A binder for this site on a MarR family transcriptional regulator from Pseudonocardiaceae has a mixed surface to deal with. Small, oily helix side chains lie beside acidic and basic groups, with the start of the chain nearby. Covering the oily parts releases water, but a charge buried along with them needs a partner.

The target sequence: MTASTLSHRDVEFLKAVADGRVELTASSEPHVYVDGLSCCDQFGARLLIHAGLVRRVPGNGSRIPAKLTDAGRDAIR

The starting nanobody, numbered sequentially along its chain: EVQLQASGGGLVQAGGSLRLSCAASGRTSGVYGIAWFRQAPGKEREFVTAIHLIVGRTSYTDSVKGRFTISRDNAKNTVYLEMNSLKPEDTAVYYCATPPKLDDDDSYEEKDMDYWGQGTQVTVSS

Backbone model:
């Protein structure tokens, strides 16, 4: 199975989510922003979101803050 | 597309053990978790257990906790279900399945599964 081991880049992205630095659009294929800028690895970020490691904080707007799920927190312990 | 192949079923006496395998092939890049379901004759298909393929988190239905163990071998694209202390009520066709994505609570609802393996029969005699 793919994605069995998270890369250093994947872990750094998840840490950015934990730090409150990540925002997502509302789409099922969201556009990903880190520190207010478009993330350069949209495909990799979306894989982590689809794997259930990252979720949106409920709210309104075009860019929605992201948080880690329980699985996402486990991935970076 | 992903293809799943469940295997390892058979006939076993109560108290015995079996190991089922679910091998994934094809486009496995979108496979984030594998769930096992089972269906006894005349009954609805029910959730048994699941594993998250990235972080290894597992869940089990209450009736199998302590008797069944799910594990993964990502190098072989295979998930295993070790079934111990088998009971006649474990008799069913066992299916493995995968959803197109996981929600934030690692939910493995039958309605959300995209790909299903063909079943493998487990029969537990008393």
């Amino acid at each position: 199975m793919t994605a069995s081991t998270l890369s250093h880049r994947d872990v750094e992205f998840l840490k950015a989510v934990a730090d409150g630095r990540v925002e997502l659009t509302a789409s099922s294929e969201p556009h990903v922003y880190v520190d207010g800028l478009s993330c350069c690895d949209q495909f990799g970020a979306r894989l982590l979101i689809h794997a259930g490691l990252v979720r949106r904080v409920p709210g309104n707007g075009s860019r929605i803050p992201a948080k880690l799920t329980d699985a996402g927190r486990d991935a970076i312990r | 597309e992903v293809q799943l192949q469940a295997s390892g079923g058979g006939l076993v006496q109560a108290g015995g053990s079996l190991r089922l395998s679910c091998a994934a092939s094809g486009r496995t890049s979108g496979v984030y978790g594998i769930a096992w379901f089972r269906q006894a004759p005349g009954k609805e298909r029910e959730f048994v257990t699941a594993i998250h393929l990235i972080v290894g988190r597992t869940s089990y239905t209450d009736s199998v906790k302590g008797r069944f163990t799910i594990s993964r071998d990502n190098a072989k694209n295979t998930v295993y279900l070790e079934m111990n202390s088998l009971k006649p009520e474990d008799t069913a066709v066992y299916y493995c399945a995968t959803p197109p994505k996981l929600d934030d609570d690692d939910s493995y609802e039958e309605k959300d599964m995209d790909y299903w393996g063909q079943g493998t029969q487990v029969t537990v005699s008393s």

All structures here were computed, and each reported effect rests on a prediction of the interface rather than a measurement. Every trial made its swaps in the reference, meaning the best binder so far, and was compared with it.

At the outset, the binder's CDR1 and CDR3 loops met the target's His50 and Ala51. CDR2 reached across to the target's Leu6, Leu53, Ala71 and Ala75. The binder's Arg57 formed a salt bridge with the target's Asp74, as did its Asp104 with the target's Arg55.

The first trial combined H52N and P100K, and the predicted binding outlook was strongly negative. The binder's His52, in CDR2, had hydrogen-bonded to the backbone of the target's Ala51, while Pro100 in CDR3 had no lasting contact. The variant could not be placed reliably, so the contacts offered no explanation.

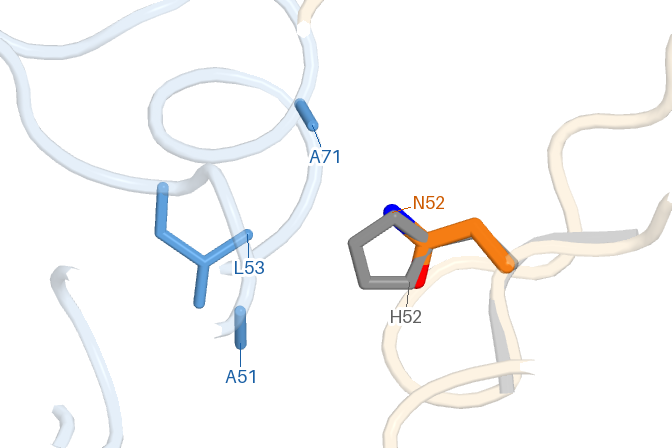
H52N near the target's Ala51, Leu53 and Ala71, with the old side chain in gray, the new one in orange and target residues in blue. Throughout, dashed lines are the polar contacts of just the one model drawn; some don't hold up in repeat predictions, and the text doesn't count them.

With V55W and L102I, the modelled hold on the target was much looser. The binder's Val55 had rested against the target's Ala71 and Ala75, and its Leu102 had covered Ala51 while bonding backbone to backbone with His50. No dependable pose emerged. Tryptophan may have been too bulky, or isoleucine's branching may have strained CDR3.

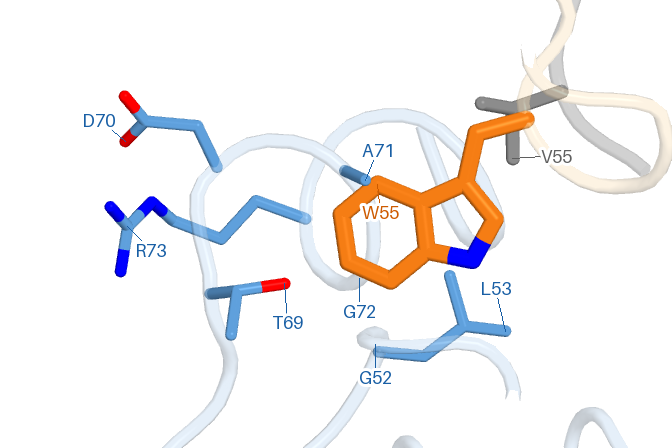
V55W laid onto the earlier design's pose, near the target's Thr69, Asp70 and Ala71.

P100K alone was predicted to bind more loosely than the reference. The proline had no steady partner and the variant's position was uncertain, so any cost may have come through loop shape, which proline restricts. The drop was smaller than in the first trial, hinting that H52N had added harm.

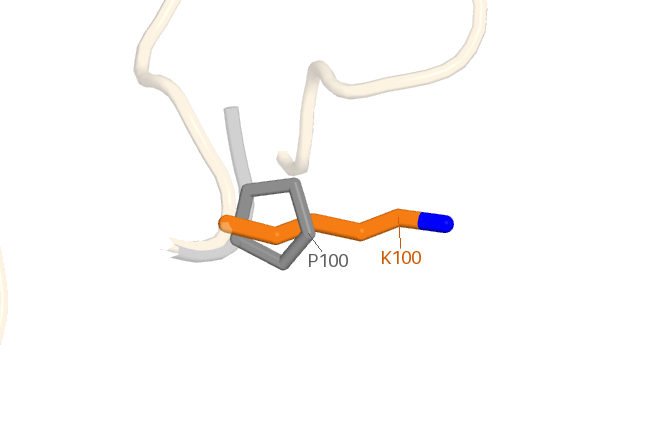
P100K, with no target residue close enough to draw.

Under H52N and K101Y, the computed interface became weaker. The binder's His52 had bonded to the target's Ala51, and Lys101 in CDR3 had lain against the target's His50. With two contact residues changed and no trustworthy pose, neither swap could be singled out.

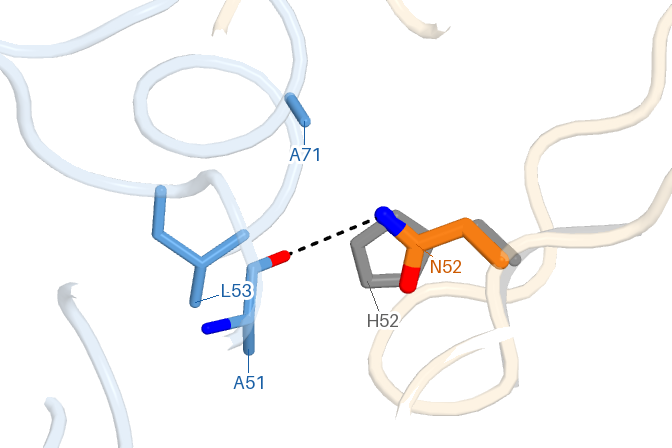
H52N beside the target's Ala51, Leu53 and Ala71.

For Y32F with L53F, the predicted outlook was strongly negative. In CDR1, the binder's Tyr32 had covered the target's His50 and Ala51, while its Leu53 in CDR2 had only grazed the target's Ser4. One swap removed a hydroxyl and the other added a ring, but the modelling settled on no arrangement that could explain the loss.

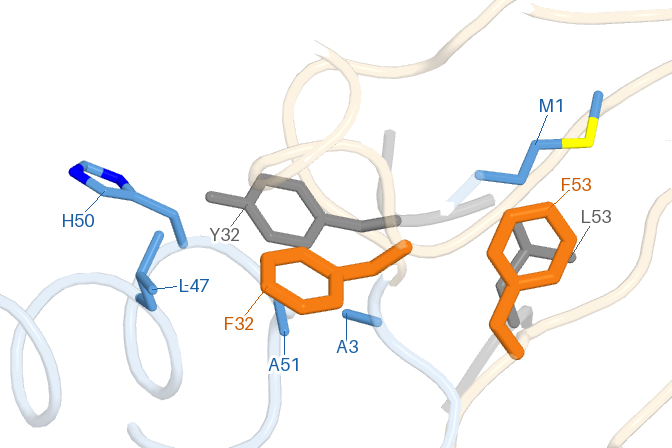
Y32F and L53F with the target's Met1, Ala3, Leu47, His50 and Ala51.

Pairing T28S with Y32F tightened the predicted hold. The binder's Phe32 covered the target's His50 and Ala51 as tyrosine had, and its Ser28 in CDR1 brushed the target's Thr2 as threonine had. Those unchanged contacts credited neither swap, though the hydroxyl appeared dispensable, casting suspicion on L53F in the previous trial. This variant became the reference.

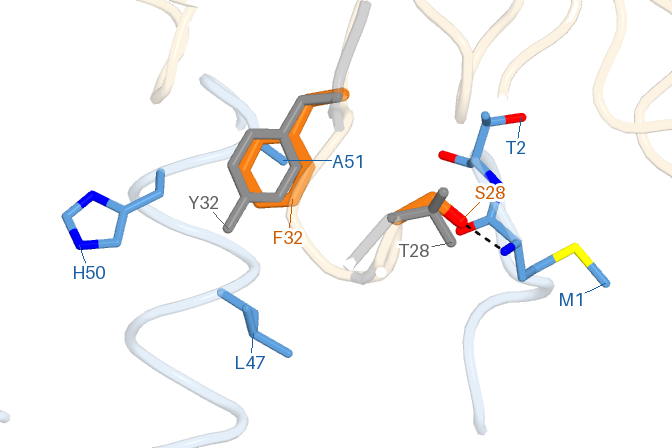
Y32F and T28S with the target's Met1, Thr2, Leu47, His50 and Ala51.

S28A with D104E was predicted to bind on par with the reference. The binder's Ala28 skimmed the target's Met1 and Ala3 instead of Thr2. In CDR3, the longer Glu104 kept the salt bridge to the target's Arg55 and also reached Thr69. With no net gain, the pair was dropped.

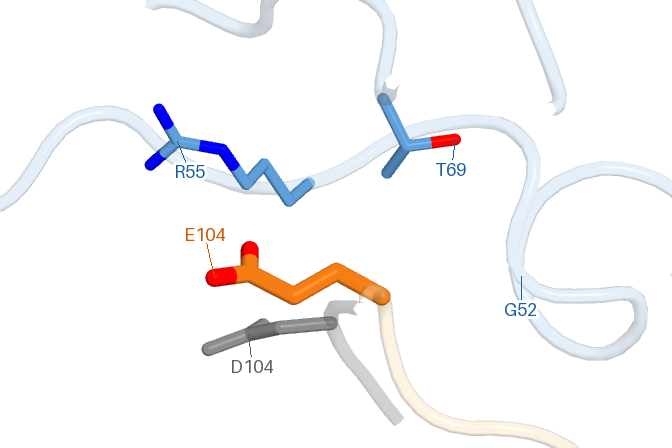
D104E near the target's Gly52, Arg55 and Thr69.

Under F32L, the modelled interface became much weaker, and the binder lost its well-defined placement. Leucine is oily too, but it lacks the flat ring that had lain over the target's His50 and Ala51. Because this swap came alone, it suggested that the patch needed an aromatic shape as well as hydrophobicity.

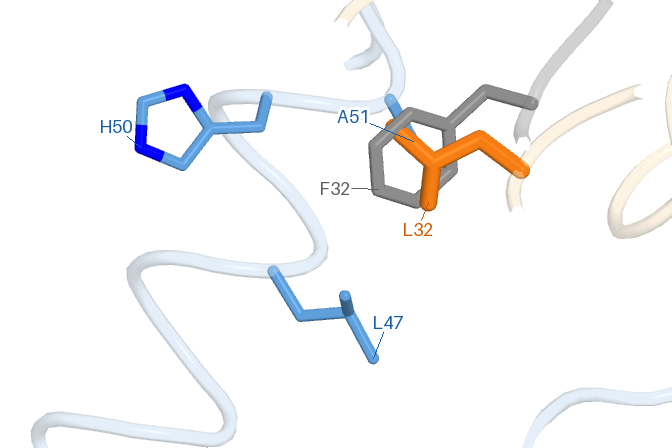
F32L facing the target's Leu47, His50 and Ala51.

The computed outlook for L53Q with D105E was negative. The binder's Leu53 had glanced off the target's Ala3, whereas Gln53 leaned on Met1. Position 105 in CDR3 found no steady partner with either acid. A polar amide may have suited this spot less well, but the extra contact itself did not explain the decline.

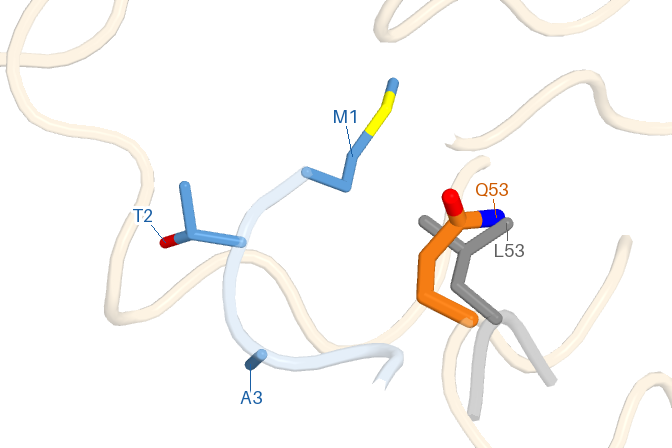
L53Q near the target's Met1, Thr2 and Ala3.

G30S left the predicted hold neither tighter nor looser. Neither glycine nor serine at this CDR1 position stayed in contact with the target, so a small side chain seemed tolerable here without being useful. The reference kept glycine.

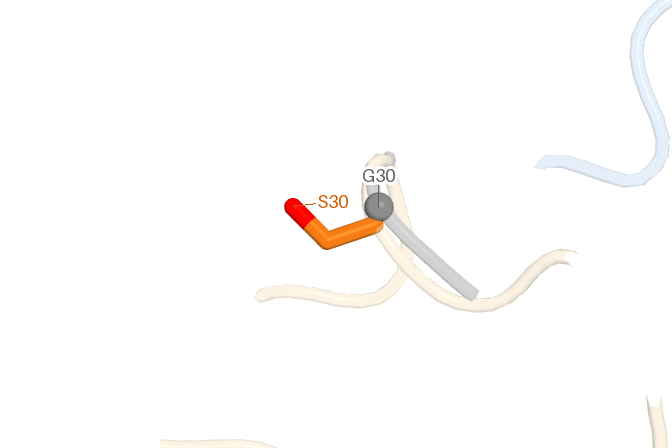
G30S, with no target residue near enough to show.

S29I with F32I was expected to bind far more loosely than the reference, and its pose was unresolved. The binder's Ser29 in CDR1 had no regular contact to lose, but Phe32 had covered the target's His50 and Ala51. The result fitted the need for a ring, although S29I could have contributed.

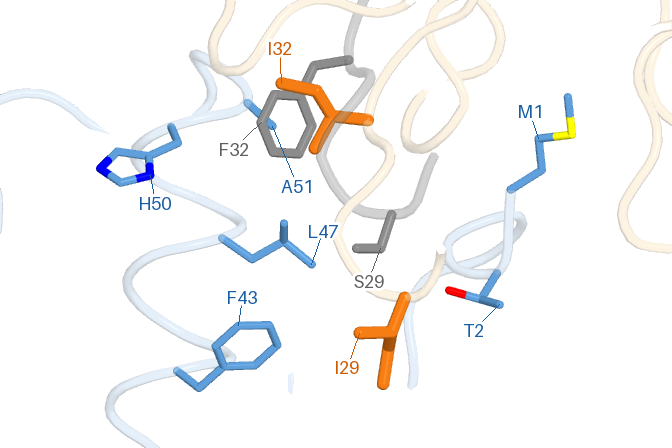
F32I and S29I with the target's Met1, Thr2, Phe43, Leu47, His50 and Ala51.

Under P100K, now in the binder carrying Ser28 and Phe32, the predicted interface became stronger. Lys100 itself only brushed the target's His50. Elsewhere, the binder's Ala24, Ile34 and Leu53 gathered against the target's Met1, while its Asp104 let go of Arg55. Removing proline may have let the binder reseat itself, a benefit that apparently depended on the CDR1 sequence, since the same swap had hurt earlier. This became the reference.

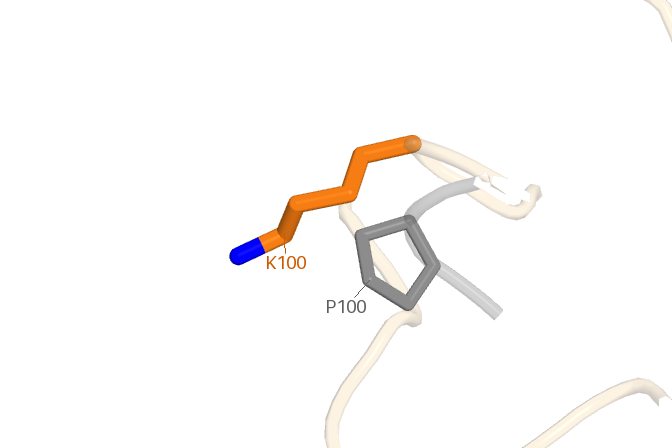
P100K, with no target residue within drawing range.

Tried on this reference, G30S had a negative predicted outlook. Serine, like glycine, just grazed the target's Leu47. The binder's Asp104 took over the bridge to the target's Arg55 from Asp106 and met Thr69, while its Arg57 slipped off the target's Asp70. With position 30 now closer to the target, a side chain may have been harder to accommodate.

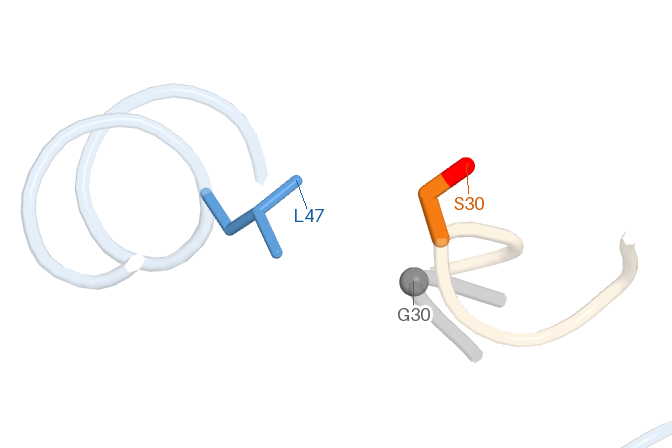
G30S beside the target's Leu47.

With G30S and D103R, the modelled hold was much looser. The binder's Gly30 and its CDR3 residue Asp103 had made only glancing contact, with the target's Leu47 and Arg55 respectively. No reliable pose showed why adding the charge reversal was worse than G30S alone.

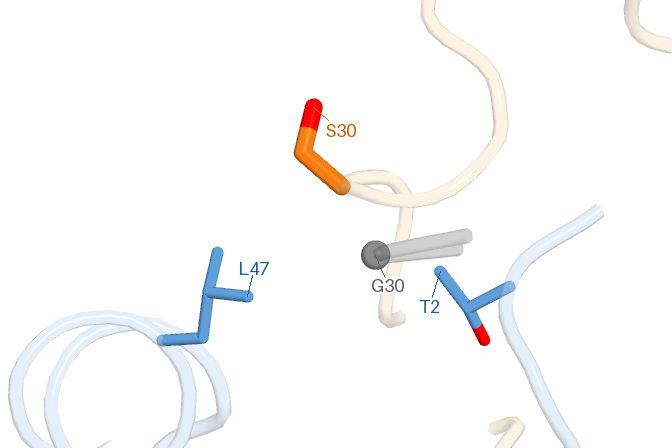
G30S near the target's Thr2 and Leu47.

I34V with D103R was predicted to bind far more tightly than the reference. The smaller Val34 in CDR1 gave up the target's Met1, and Arg103 merely skimmed the target's Gly52. The binder's Phe32 now extended onto Leu47, and its Lys101 gained a salt bridge to the target's Glu29 and a hydrogen bond to the backbone of the target's Ser28.

These gains apparently outweighed the loss of links from the binder's Ile54, Asn77 and Asp106 to the target's Leu53, Met1 and Arg55, respectively. Neither swap was tested alone, and both passed into the new reference.

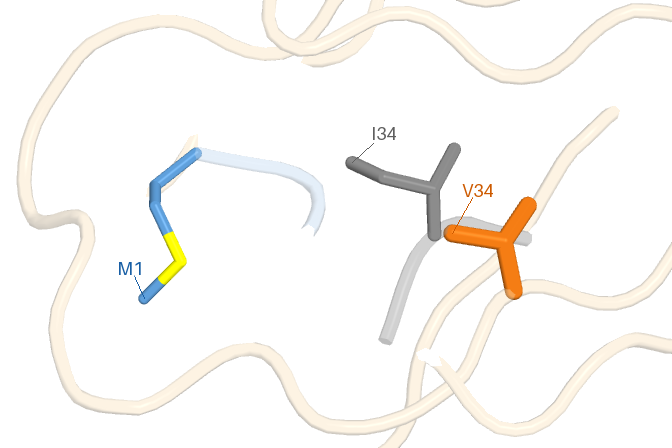
I34V next to the target's Met1.

Under D104E, the computed interface became much weaker. The binder's Glu104 lay against the target's Arg55 just as aspartate had, so the contacts did not account for the fall. The same swap had been tolerated alongside S28A in an earlier background.

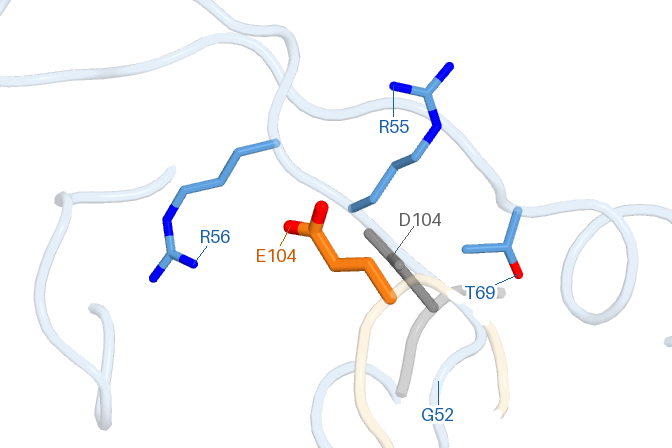
D104E with the target's Gly52, Arg55, Arg56 and Thr69.

For S29L with L53I, the predicted outlook was negative. The binder's Leu29 brushed the target's Thr2, Phe43 and Leu47, where serine had brushed Met1. Its Ile53 rested on the target's Ser4 instead of Ala3, and its Val55 lost the target's Asp74. Light new contacts may not have repaid the disturbance to CDR2.

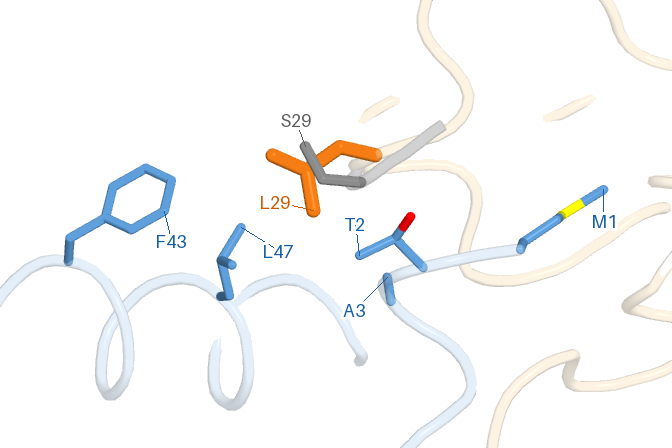
S29L near the target's Met1, Thr2, Ala3, Phe43 and Leu47.

F32Y with H52N made the predicted hold much looser. The binder's Tyr32 still covered the target's Leu47, His50 and Ala51, and Asn52 kept the backbone bond to Ala51. Although its Ile54 gained contact with Ala51, its Val55 came away from the target's Ala71, Asp74 and Ala75. That suggested CDR2 had shifted, through either swap or both.

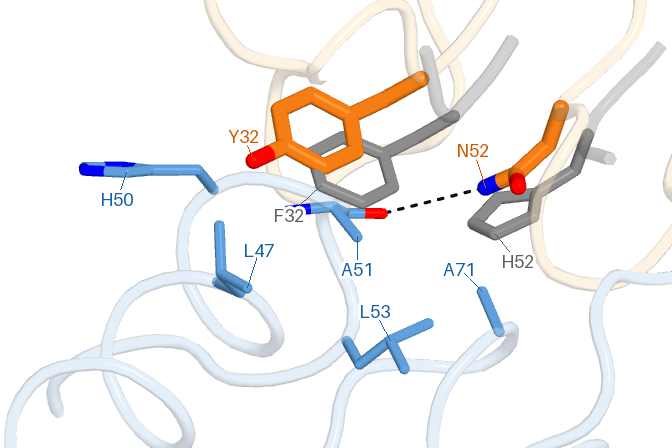
F32Y and H52N with the target's Leu47, His50, Ala51, Leu53 and Ala71.

The best design overall carried T28S, Y32F, I34V, P100K and D103R. It was predicted to bind far better than the starting nanobody, with a confidently modelled interface.

Its sequence: EVQLQASGGGLVQAGGSLRLSCAASGRSSGVFGVAWFRQAPGKEREFVTAIHLIVGRTSYTDSVKGRFTISRDNAKNTVYLEMNSLKPEDTAVYYCATPKKLRDDDSYEEKDMDYWGQGTQVTVSS

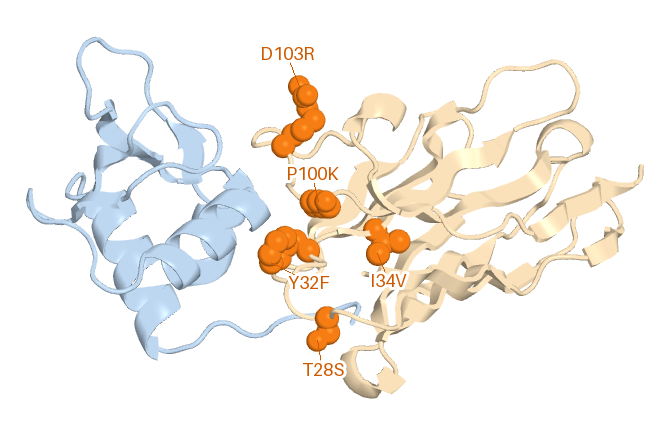
The final complex, with the target in pale blue, the binder in pale orange and the side chains that differ from the start as orange spheres.

The predictions favored an aromatic ring at binder position 32, phenylalanine in the best design, over the target's Leu47, His50 and Ala51. Beside it, the binder's His52 and Leu102 bonded to the target's backbone at Ala51 and His50. CDR2 supplied modest aliphatic side chains: Leu53 against the target's Ala3, Ile54 against Leu6, and Val55 against Ala71, Asp74 and Ala75. The binder's Ala24, Val31 and Asn77 surrounded the target's Met1.

Around that core, the favored design set positive charges against the target's acids, with Arg57 meeting Asp70 and Asp74, and Lys101 meeting Glu29. It kept the short Asp104 beside the target's Arg55, although its Asp106 remained close to the like charge of the target's Asp70.

The predictions argued against aliphatic replacements at position 32 and, in the later backgrounds, serine at 30 or glutamate at 104. Every variant that replaced the binder's His52, Leu53 or Val55 also fared worse, though always with a second swap. Lys100, and Val34 together with Arg103, were favored despite making little contact themselves, so such swaps are best judged in the exact binder that will carry them.